The binder, an antibody Fv, covered a mixed surface on CpmK from Cronobacter: an acidic helical stretch, a neighbouring hydrophobic patch, and the leucine-rich C-terminal tail. Binding was never measured; every structure and effect described here came from computational prediction.

Target sequence: MRRLAALAILLISTSSMAQQTAPYRARLQQALNAQSLCLGETAWPVTSRAGADVWLHARMEALVDAGLVVSRREGPQKRWTLTPTGRAEFHRHHDFCYGKMRVRTLEIKPQRDGIQAIFTYDIPALPHWAKTPSLRMADSELDNLISGIDNVHYQAVFIRENNGTLRLARGPEPLDLLY

Starting design: VH: QVQLQESGPGLVKPSETLSLTCTVSGGSISIIGFFWGWIRQPPGKGLEWIGSIRFSGRTYYNPSLKSRVTISVDTSKNQFSLKMNSMTAADTAVYYCARVAILIFSSDGRRRGWLVKYWGQGTLVTVSS VL: QSALTQPPSVSGAPGQRVAISCTGSSANISSRSGRHWYQQLPRTAPKLLIYGSNNRPSGVPDRFSGSQSGTSASLVITGLQPEDEADYFCQSNLGLGSFLVFGTGTKVTVL

Folding the sequences together gives this model.
Amino acid sequence: MRRLAALAILLISTSSMAQQTAPYRARLQQALNAQSLCLGETAWPVTSRAGADVWLHARMEALVDAGLVVSRREGPQKRWTLTPTGRAEFHRHHDFCYGKMRVRTLEIKPQRDGIQAIFTYDIPALPHWAKTPSLRMADSELDNLISGIDNVHYQAVFIRENNGTLRLARGPEPLDLLY
Amino acid sequence: QVQLQESGPGLVKPSETLSLTCTVSGGSISIIGFFWGWIRQPPGKGLEWIGSIRFSGRTYYNPSLKSRVTISVDTSKNQFSLKMNSMTAADTAVYYCARVAILIFSSDGRRRGWLVKYWGQGTLVTVSS
Amino acid sequence: QSALTQPPSVSGAPGQRVAISCTGSSANISSRSGRHWYQQLPRTAPKLLIYGSNNRPSGVPDRFSGSQSGTSASLVITGLQPEDEADYFCQSNLGLGSFLVFGTGTKVTVL
Repeated sequence: MRRLAALAILLISTSSMAQQTAPYRARLQQALNAQSLCLGETAWPVTSRAGADVWLHARMEALVDAGLVVSRREGPQKRWTLTPTGRAEFHRHHDFCYGKMRVRTLEIKPQRDGIQAIFTYDIPALPHWAKTPSLRMADSELDNLISGIDNVHYQAVFIRENNGTLRLARGPEPLDLLY
Repeated sequence: QVQLQESGPGLVKPSETLSLTCTVSGGSISIIGFFWGWIRQPPGKGLEWIGSIRFSGRTYYNPSLKSRVTISVDTSKNQFSLKMNSMTAADTAVYYCARVAILIFSSDGRRRGWLVKYWGQGTLVTVSS
Repeated sequence: QSALTQPPSVSGAPGQRVAISCTGSSANISSRSGRHWYQQLPRTAPKLLIYGSNNRPSGVPDRFSGSQSGTSASLVITGLQPEDEADYFCQSNLGLGSFLVFGTGTKVTVL
């Protein structure tokens, strides 16, 4: 009996750090899973007067390079429509989504106003089209997120409710945004 | 705390080139996840973004200005710079350097984008013949 | 037409509530683009006041609040104080995500 109780105490002790962070990791991952990383291109086809709106034309041509759309001149207009690959990607989310953040490292710090989680991330199963150099050049958000994999620190702040649940009170956001 | 300070001439003749430098202190310019930007404000008017650079040298420019703007970085000096060719009286403004950060997530999943936390003090550049 | 439109001025007496609108063009500013707000006191650099439409950086009083619905956003100042007399700019993003666009600006006058 005492040897079984000692073994149970040792097992509890050796797993206590993982148990200490596990509910925060799970709640943080749930919050990240609710927000897919997407280009924000939700309406097709796109048309624009040739020679106007330089930034729109640059973005659309980067999507052509990524194999998601094709362009065609229609008089004074250019028109961008989905390729078969683009339609397949668009059908899932009505957007071009390239993944979700997965928590990699996690540090928990108590604060006066809650519990701070400091984490790094990766983006599993990045699609080939998201790695297209011209698209990364044209989409600074995409390029920033890929460049930050396993490097950029993010934060979130949780408040523990009376019923034991964790409420997300701040973030997720880059750790250095506020400092 | 990160601080930014602009330096360069306050007076530029028409058609000449403006050259400004921003010195970063209290932090490294070689940080992943931030851009280093230039923003200007004509007297009594609004703010106009000129362009941004990552420490690796990748640049993003306002399309209306890109033909005459070059932004560069010198990581060894912890500085980044703006050159603007063919200055005119319309380019008279206070020029700010800035550190640009990203917001990806919001509580409703809809609010994101690049924003500026740290601004330089600004330097007035007058274009006068 | 500017991509982000603000009223040129608003005014209120000390202690009153003022609101500043920021309206984006639907062609260039999507509902997913956040609104960030800057306070610019006379002869000073802008200061980040609100980000992500409703978040306050450390050190910003809670009398400042923000909201966004679709392409329109609002900054509200309650308990207006003399030191709140400043220019206020909203900001969002266009195109390649790195393109910062600033609103036309609003001067707040404390009567």

Residues are numbered sequentially along each chain, without an antibody numbering scheme.

## Heavy-chain position 117

The variant bearing heavy-chain Lys117 to Asp was predicted to engage the target more tightly than the starting design, and the edit was kept. In CDR-H3, lysine had only grazed target Leu177 and Leu178; aspartate packed against both and hydrogen-bonded to the Leu178 backbone. Heavy-chain Tyr118 moved its hydrogen bond from the target's Tyr179 backbone to that of Leu178, against which it and light-chain Leu48 now packed. The shorter side chain probably let the tail settle closer.

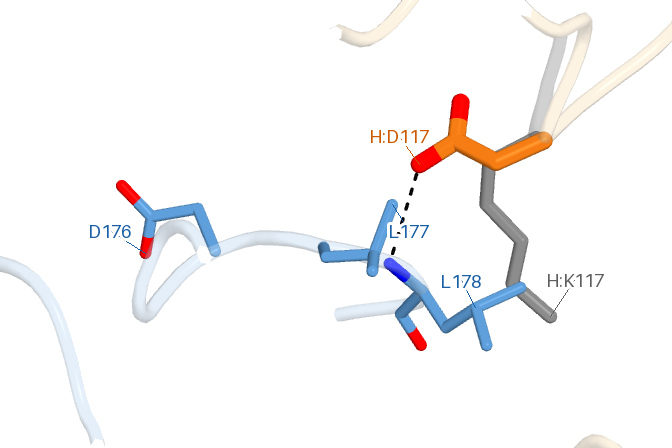
Heavy-chain Lys117 (gray) to Asp (orange), with target Asp176, Leu177 and Leu178 (blue). Dashes in these pictures mark polar contacts in a single prediction; only those that persist from model to model count as bonds in the text.

## Heavy-chain 105 and light-chain 97

Together, heavy-chain Phe105 to His and light-chain Gly97 to Lys were predicted to hinder binding severely, and were discarded. At CDR-H3 position 105, phenylalanine had packed against target Leu32, Gln35, Met101, Tyr154 and Pro172. Histidine lost Tyr154 but hydrogen-bonded to Gln35. The CDR-L3 lysine gained a salt bridge to target Glu141 and a hydrogen bond to the Cys38 backbone, which heavy-chain Arg112 lost. A polar ring may have suited the hydrophobic patch poorly, or lysine may have competed with arginine.

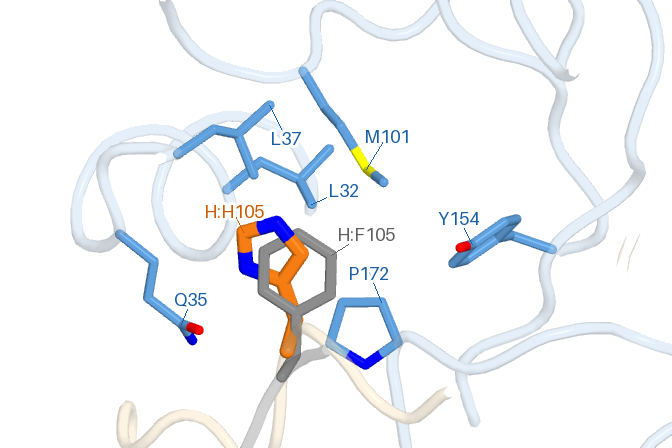
Heavy-chain Phe105 to His, with target Leu32, Gln35, Met101, Tyr154 and Pro172.

## Heavy-chain positions 32 and 60

With heavy-chain Ile32 to Leu and Tyr60 to Ala, the target was expected to find the binder a looser partner, and neither edit was kept. In CDR-H1, residue 32 exchanged packing on target Val152 for Asn151. In CDR-H2, tyrosine had packed on target Ser140 and hydrogen-bonded to the Met137 backbone, whereas alanine made no lasting contact. Losing that reach was a plausible cause, though the edits were not separated.

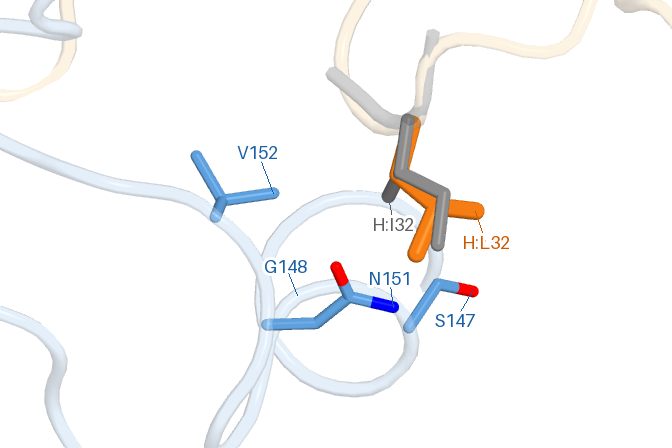
Heavy-chain Ile32 to Leu, with target Ser147, Asn151 and Val152.

## Heavy-chain positions 54 and 105

The variant bearing heavy-chain Arg54 to Tyr and Phe105 to Leu was predicted to engage the target far less tightly than the best design so far, and was dropped. Arg54, in CDR-H2, had formed a salt bridge with target Asp143 and a hydrogen bond with Ser147. The edits removed both its charge and the ring at 105, but the variant could not be placed reliably, so its contacts offered no explanation.

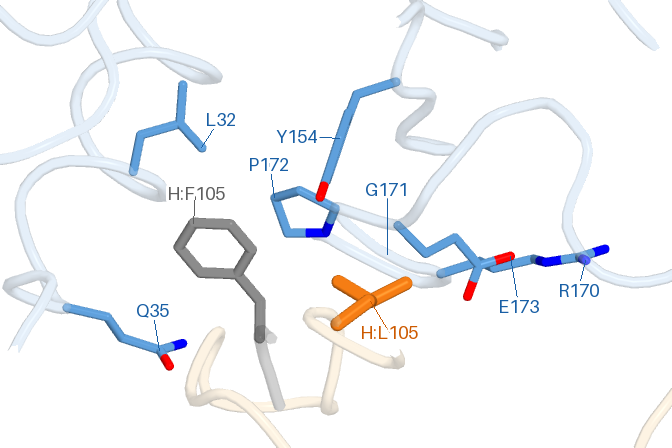
Heavy-chain Phe105 to Leu, laid onto the earlier design's pose, with target Leu32, Gln35, Tyr154 and Pro172.

## Heavy-chain position 99

Heavy-chain Arg99 to Val hindered binding in the prediction and was rejected. This CDR-H3 arginine had hydrogen-bonded to the backbone of target Asp176 and Tyr179. Valine, short and without a side-chain donor, held no stable contact, and heavy-chain Tyr118 also let go of target Leu178. Arginine therefore seemed to help position the tail.

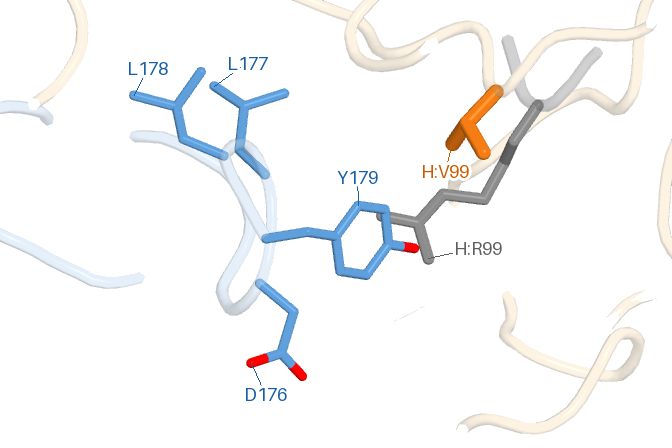
Heavy-chain Arg99 to Val, with target Asp176, Leu177, Leu178 and Tyr179.

## Heavy-chain position 102

Once heavy-chain Ile102 to Leu was introduced, the target was predicted to find the binder a tighter partner, and the edit was carried forward. Isoleucine had packed on target Glu141; leucine also reached Asn144 and Leu145. Branching farther from the CDR-H3 backbone probably fitted this helical face better. Elsewhere, heavy-chain Gln1 gained packing on target Tyr179.

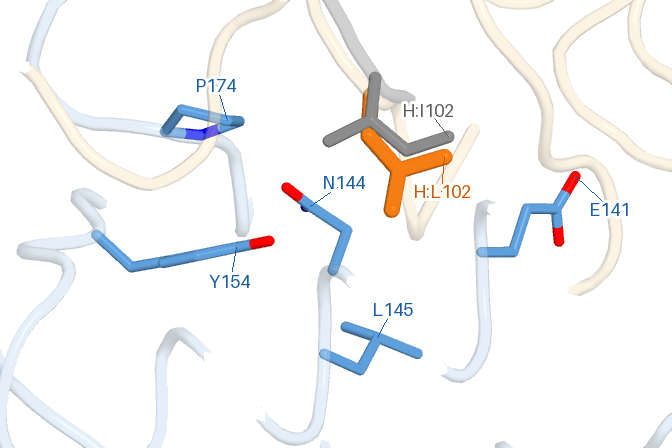
Heavy-chain Ile102 to Leu, with target Glu141, Asn144 and Leu145.

## Light-chain position 96

The variant bearing light-chain Leu96 to Ala was computed to bind about as tightly as the best design so far, and was not adopted. The CDR-L3 leucine had packed on target Trp55, Arg59 and Ala138, while alanine merely brushed the last two. That packing apparently contributed little.

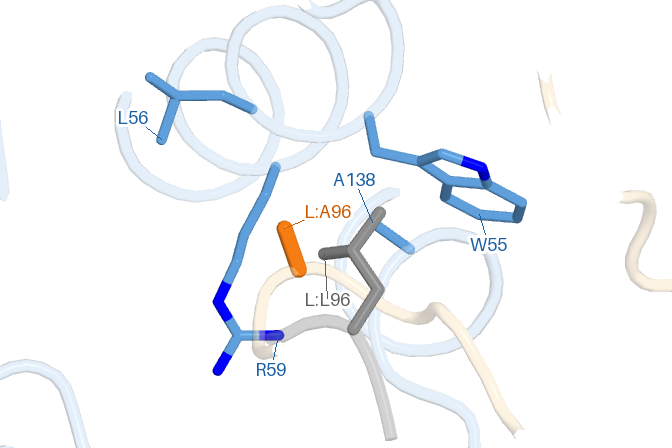
Light-chain Leu96 to Ala, with target Trp55, Arg59 and Ala138.

## Heavy-chain position 105

Heavy-chain Phe105 to Ile was predicted to hinder binding, and phenylalanine was retained. Isoleucine made a backbone hydrogen bond to target Gln35 but gave up the ring's packing on Leu32, Gln35 and Pro172. This isolated edit suggested that hydrophobicity alone was insufficient and that the patch preferred a broad, nonpolar ring, consistent with the histidine and leucine variants.

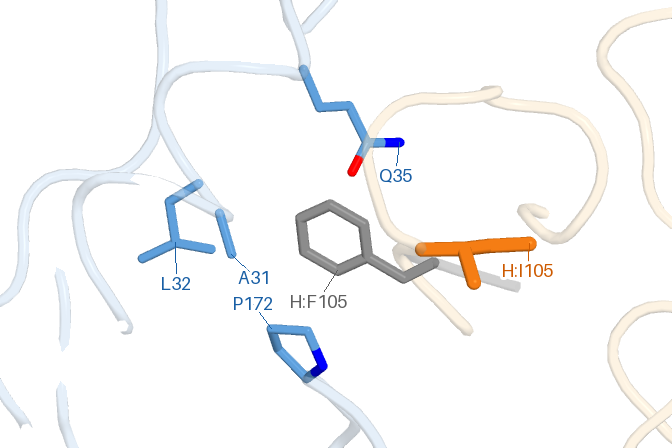
Heavy-chain Phe105 to Ile, with target Leu32, Gln35 and Pro172.

## Heavy-chain position 112

With heavy-chain Arg112 to Trp, the target was expected to find the binder an essentially unchanged partner, and the edit was set aside. Tryptophan lost the salt bridge to target Glu141 and made no persistent contact. However, its CDR-H3 neighbour Arg111 took over the bridge, which probably compensated.

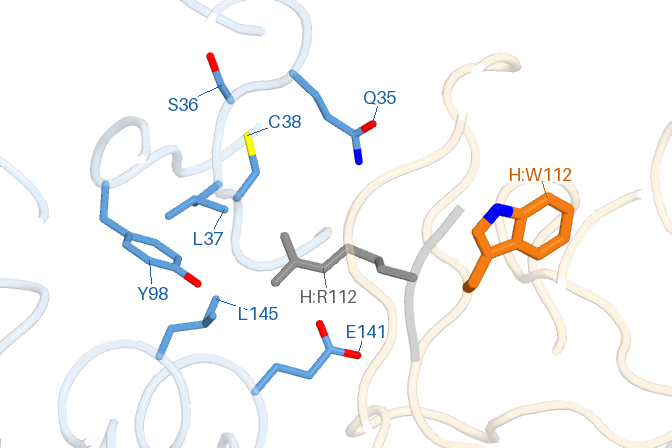
Heavy-chain Arg112 to Trp, with target Leu37, Cys38 and Glu141.

## Heavy-chain positions 33 and 103

The variant bearing heavy-chain Gly33 to Ala and Leu103 to Ile was predicted to engage the target more tightly than the best design so far, and both edits were kept. In CDR-H1, glycine had scarcely met target Asn144 and Val152; alanine packed on Val152, and heavy-chain Ile32 gained a backbone hydrogen bond to Asn144. In CDR-H3, residue 103 traded a glancing contact with target Glu173 for packing on Leu177. Both edits brought nonpolar groups together, so either could have contributed.

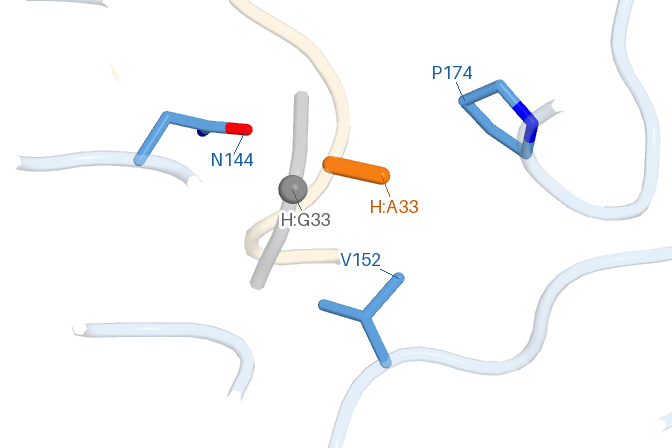
Heavy-chain Gly33 to Ala, with target Asn144, Val152 and Pro174.

## Heavy-chain positions 34 and 112

Heavy-chain Phe34 to Tyr with Arg112 to Lys was roughly binding-neutral in the prediction, and the pair was not adopted. In CDR-H1, phenylalanine had skimmed the tail, whereas tyrosine hydrogen-bonded to the target's Leu177 backbone. Lysine preserved arginine's bonds to target Glu141 and the Cys38 backbone, suggesting that either cation could serve.

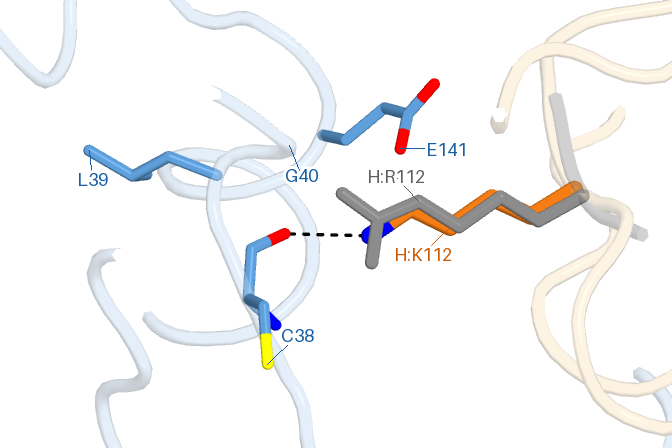
Heavy-chain Arg112 to Lys, with target Cys38, Gly40 and Glu141.

## Light-chain position 94

Given light-chain Leu94 to Met, the target was predicted to find the binder much the same partner, and leucine stayed. It had only brushed target Trp55 from CDR-L3, and methionine made no consistent contact, so there was probably little to lose.

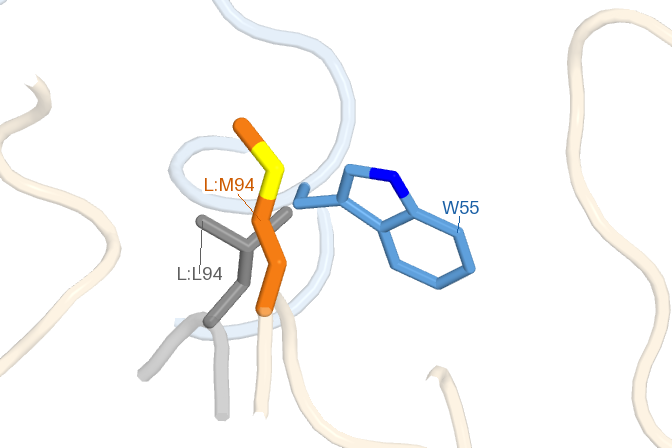
Light-chain Leu94 to Met, with target Trp55.

## Heavy-chain positions 33 and 60

The variant bearing heavy-chain Ala33 to Val and Tyr60 to Met was modelled as binding less tightly than the best design so far, and was discarded. Valine kept target Val152 and added Pro174 packing and a backbone hydrogen bond to Asn144. Methionine lost tyrosine's hydrogen bond to the target's Met137 backbone and only grazed Ser140. Both Tyr60 replacements thus accompanied predicted losses, implicating its ring and hydroxyl, although neither was tested alone.

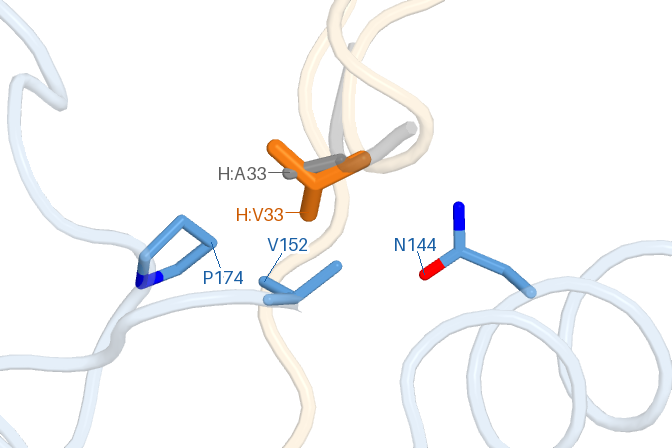
Heavy-chain Ala33 to Val, with target Asn144, Val152 and Pro174.

## Light-chain position 99

Light-chain Phe99 to Tyr was predicted to be about binding-neutral and was left out. In CDR-L3, tyrosine packed on target Trp55, which phenylalanine had only skimmed. As at light-chain positions 94 and 96, this contact seemed to matter little.

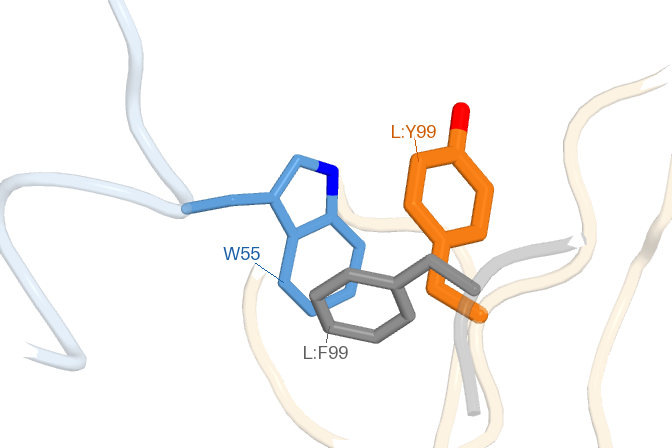
Light-chain Phe99 to Tyr, with target Trp55.

## What the target favored

The best design overall carried heavy-chain Gly33 to Ala, Ile102 to Leu, Leu103 to Ile and Lys117 to Asp. It had a confidently modelled interface and was predicted to bind far better than the starting design.

Final design: VH: QVQLQESGPGLVKPSETLSLTCTVSGGSISIIAFFWGWIRQPPGKGLEWIGSIRFSGRTYYNPSLKSRVTISVDTSKNQFSLKMNSMTAADTAVYYCARVALIIFSSDGRRRGWLVDYWGQGTLVTVSS VL: QSALTQPPSVSGAPGQRVAISCTGSSANISSRSGRHWYQQLPRTAPKLLIYGSNNRPSGVPDRFSGSQSGTSASLVITGLQPEDEADYFCQSNLGLGSFLVFGTGTKVTVL

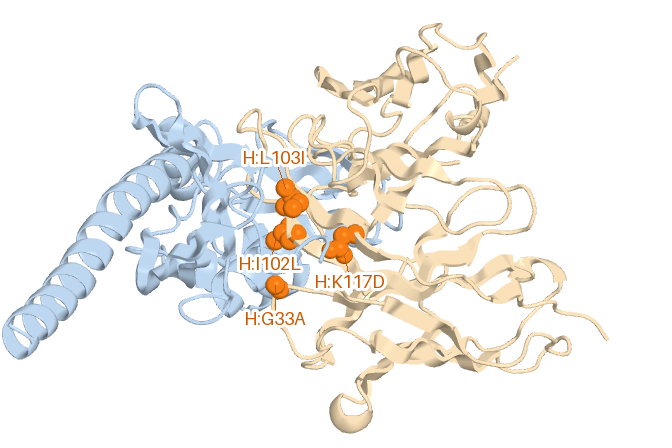
The final complex, with the target pale blue, the binder pale orange and side chains differing from the start as orange spheres.

The predictions favored a heavy-chain grip on three regions. The target's tail preferred backbone hydrogen bonds from Arg99, Asp117 and Tyr118, with packing against its leucines. The acidic helix suited Leu102 and nearby cations: Arg54 and Arg58 faced target Asp143, and residue 111 or 112 served Glu141. The patch around target Leu32 and Pro172 preferred the nonpolar ring of Phe105.

Support for heavy-chain Ala33 with Ile103, and for keeping Arg54 and Tyr60, came only from paired edits. The predictions argued against shortening Arg99 to valine or replacing Phe105 with a smaller or more polar residue, and showed little return from the light-chain edits near target Trp55.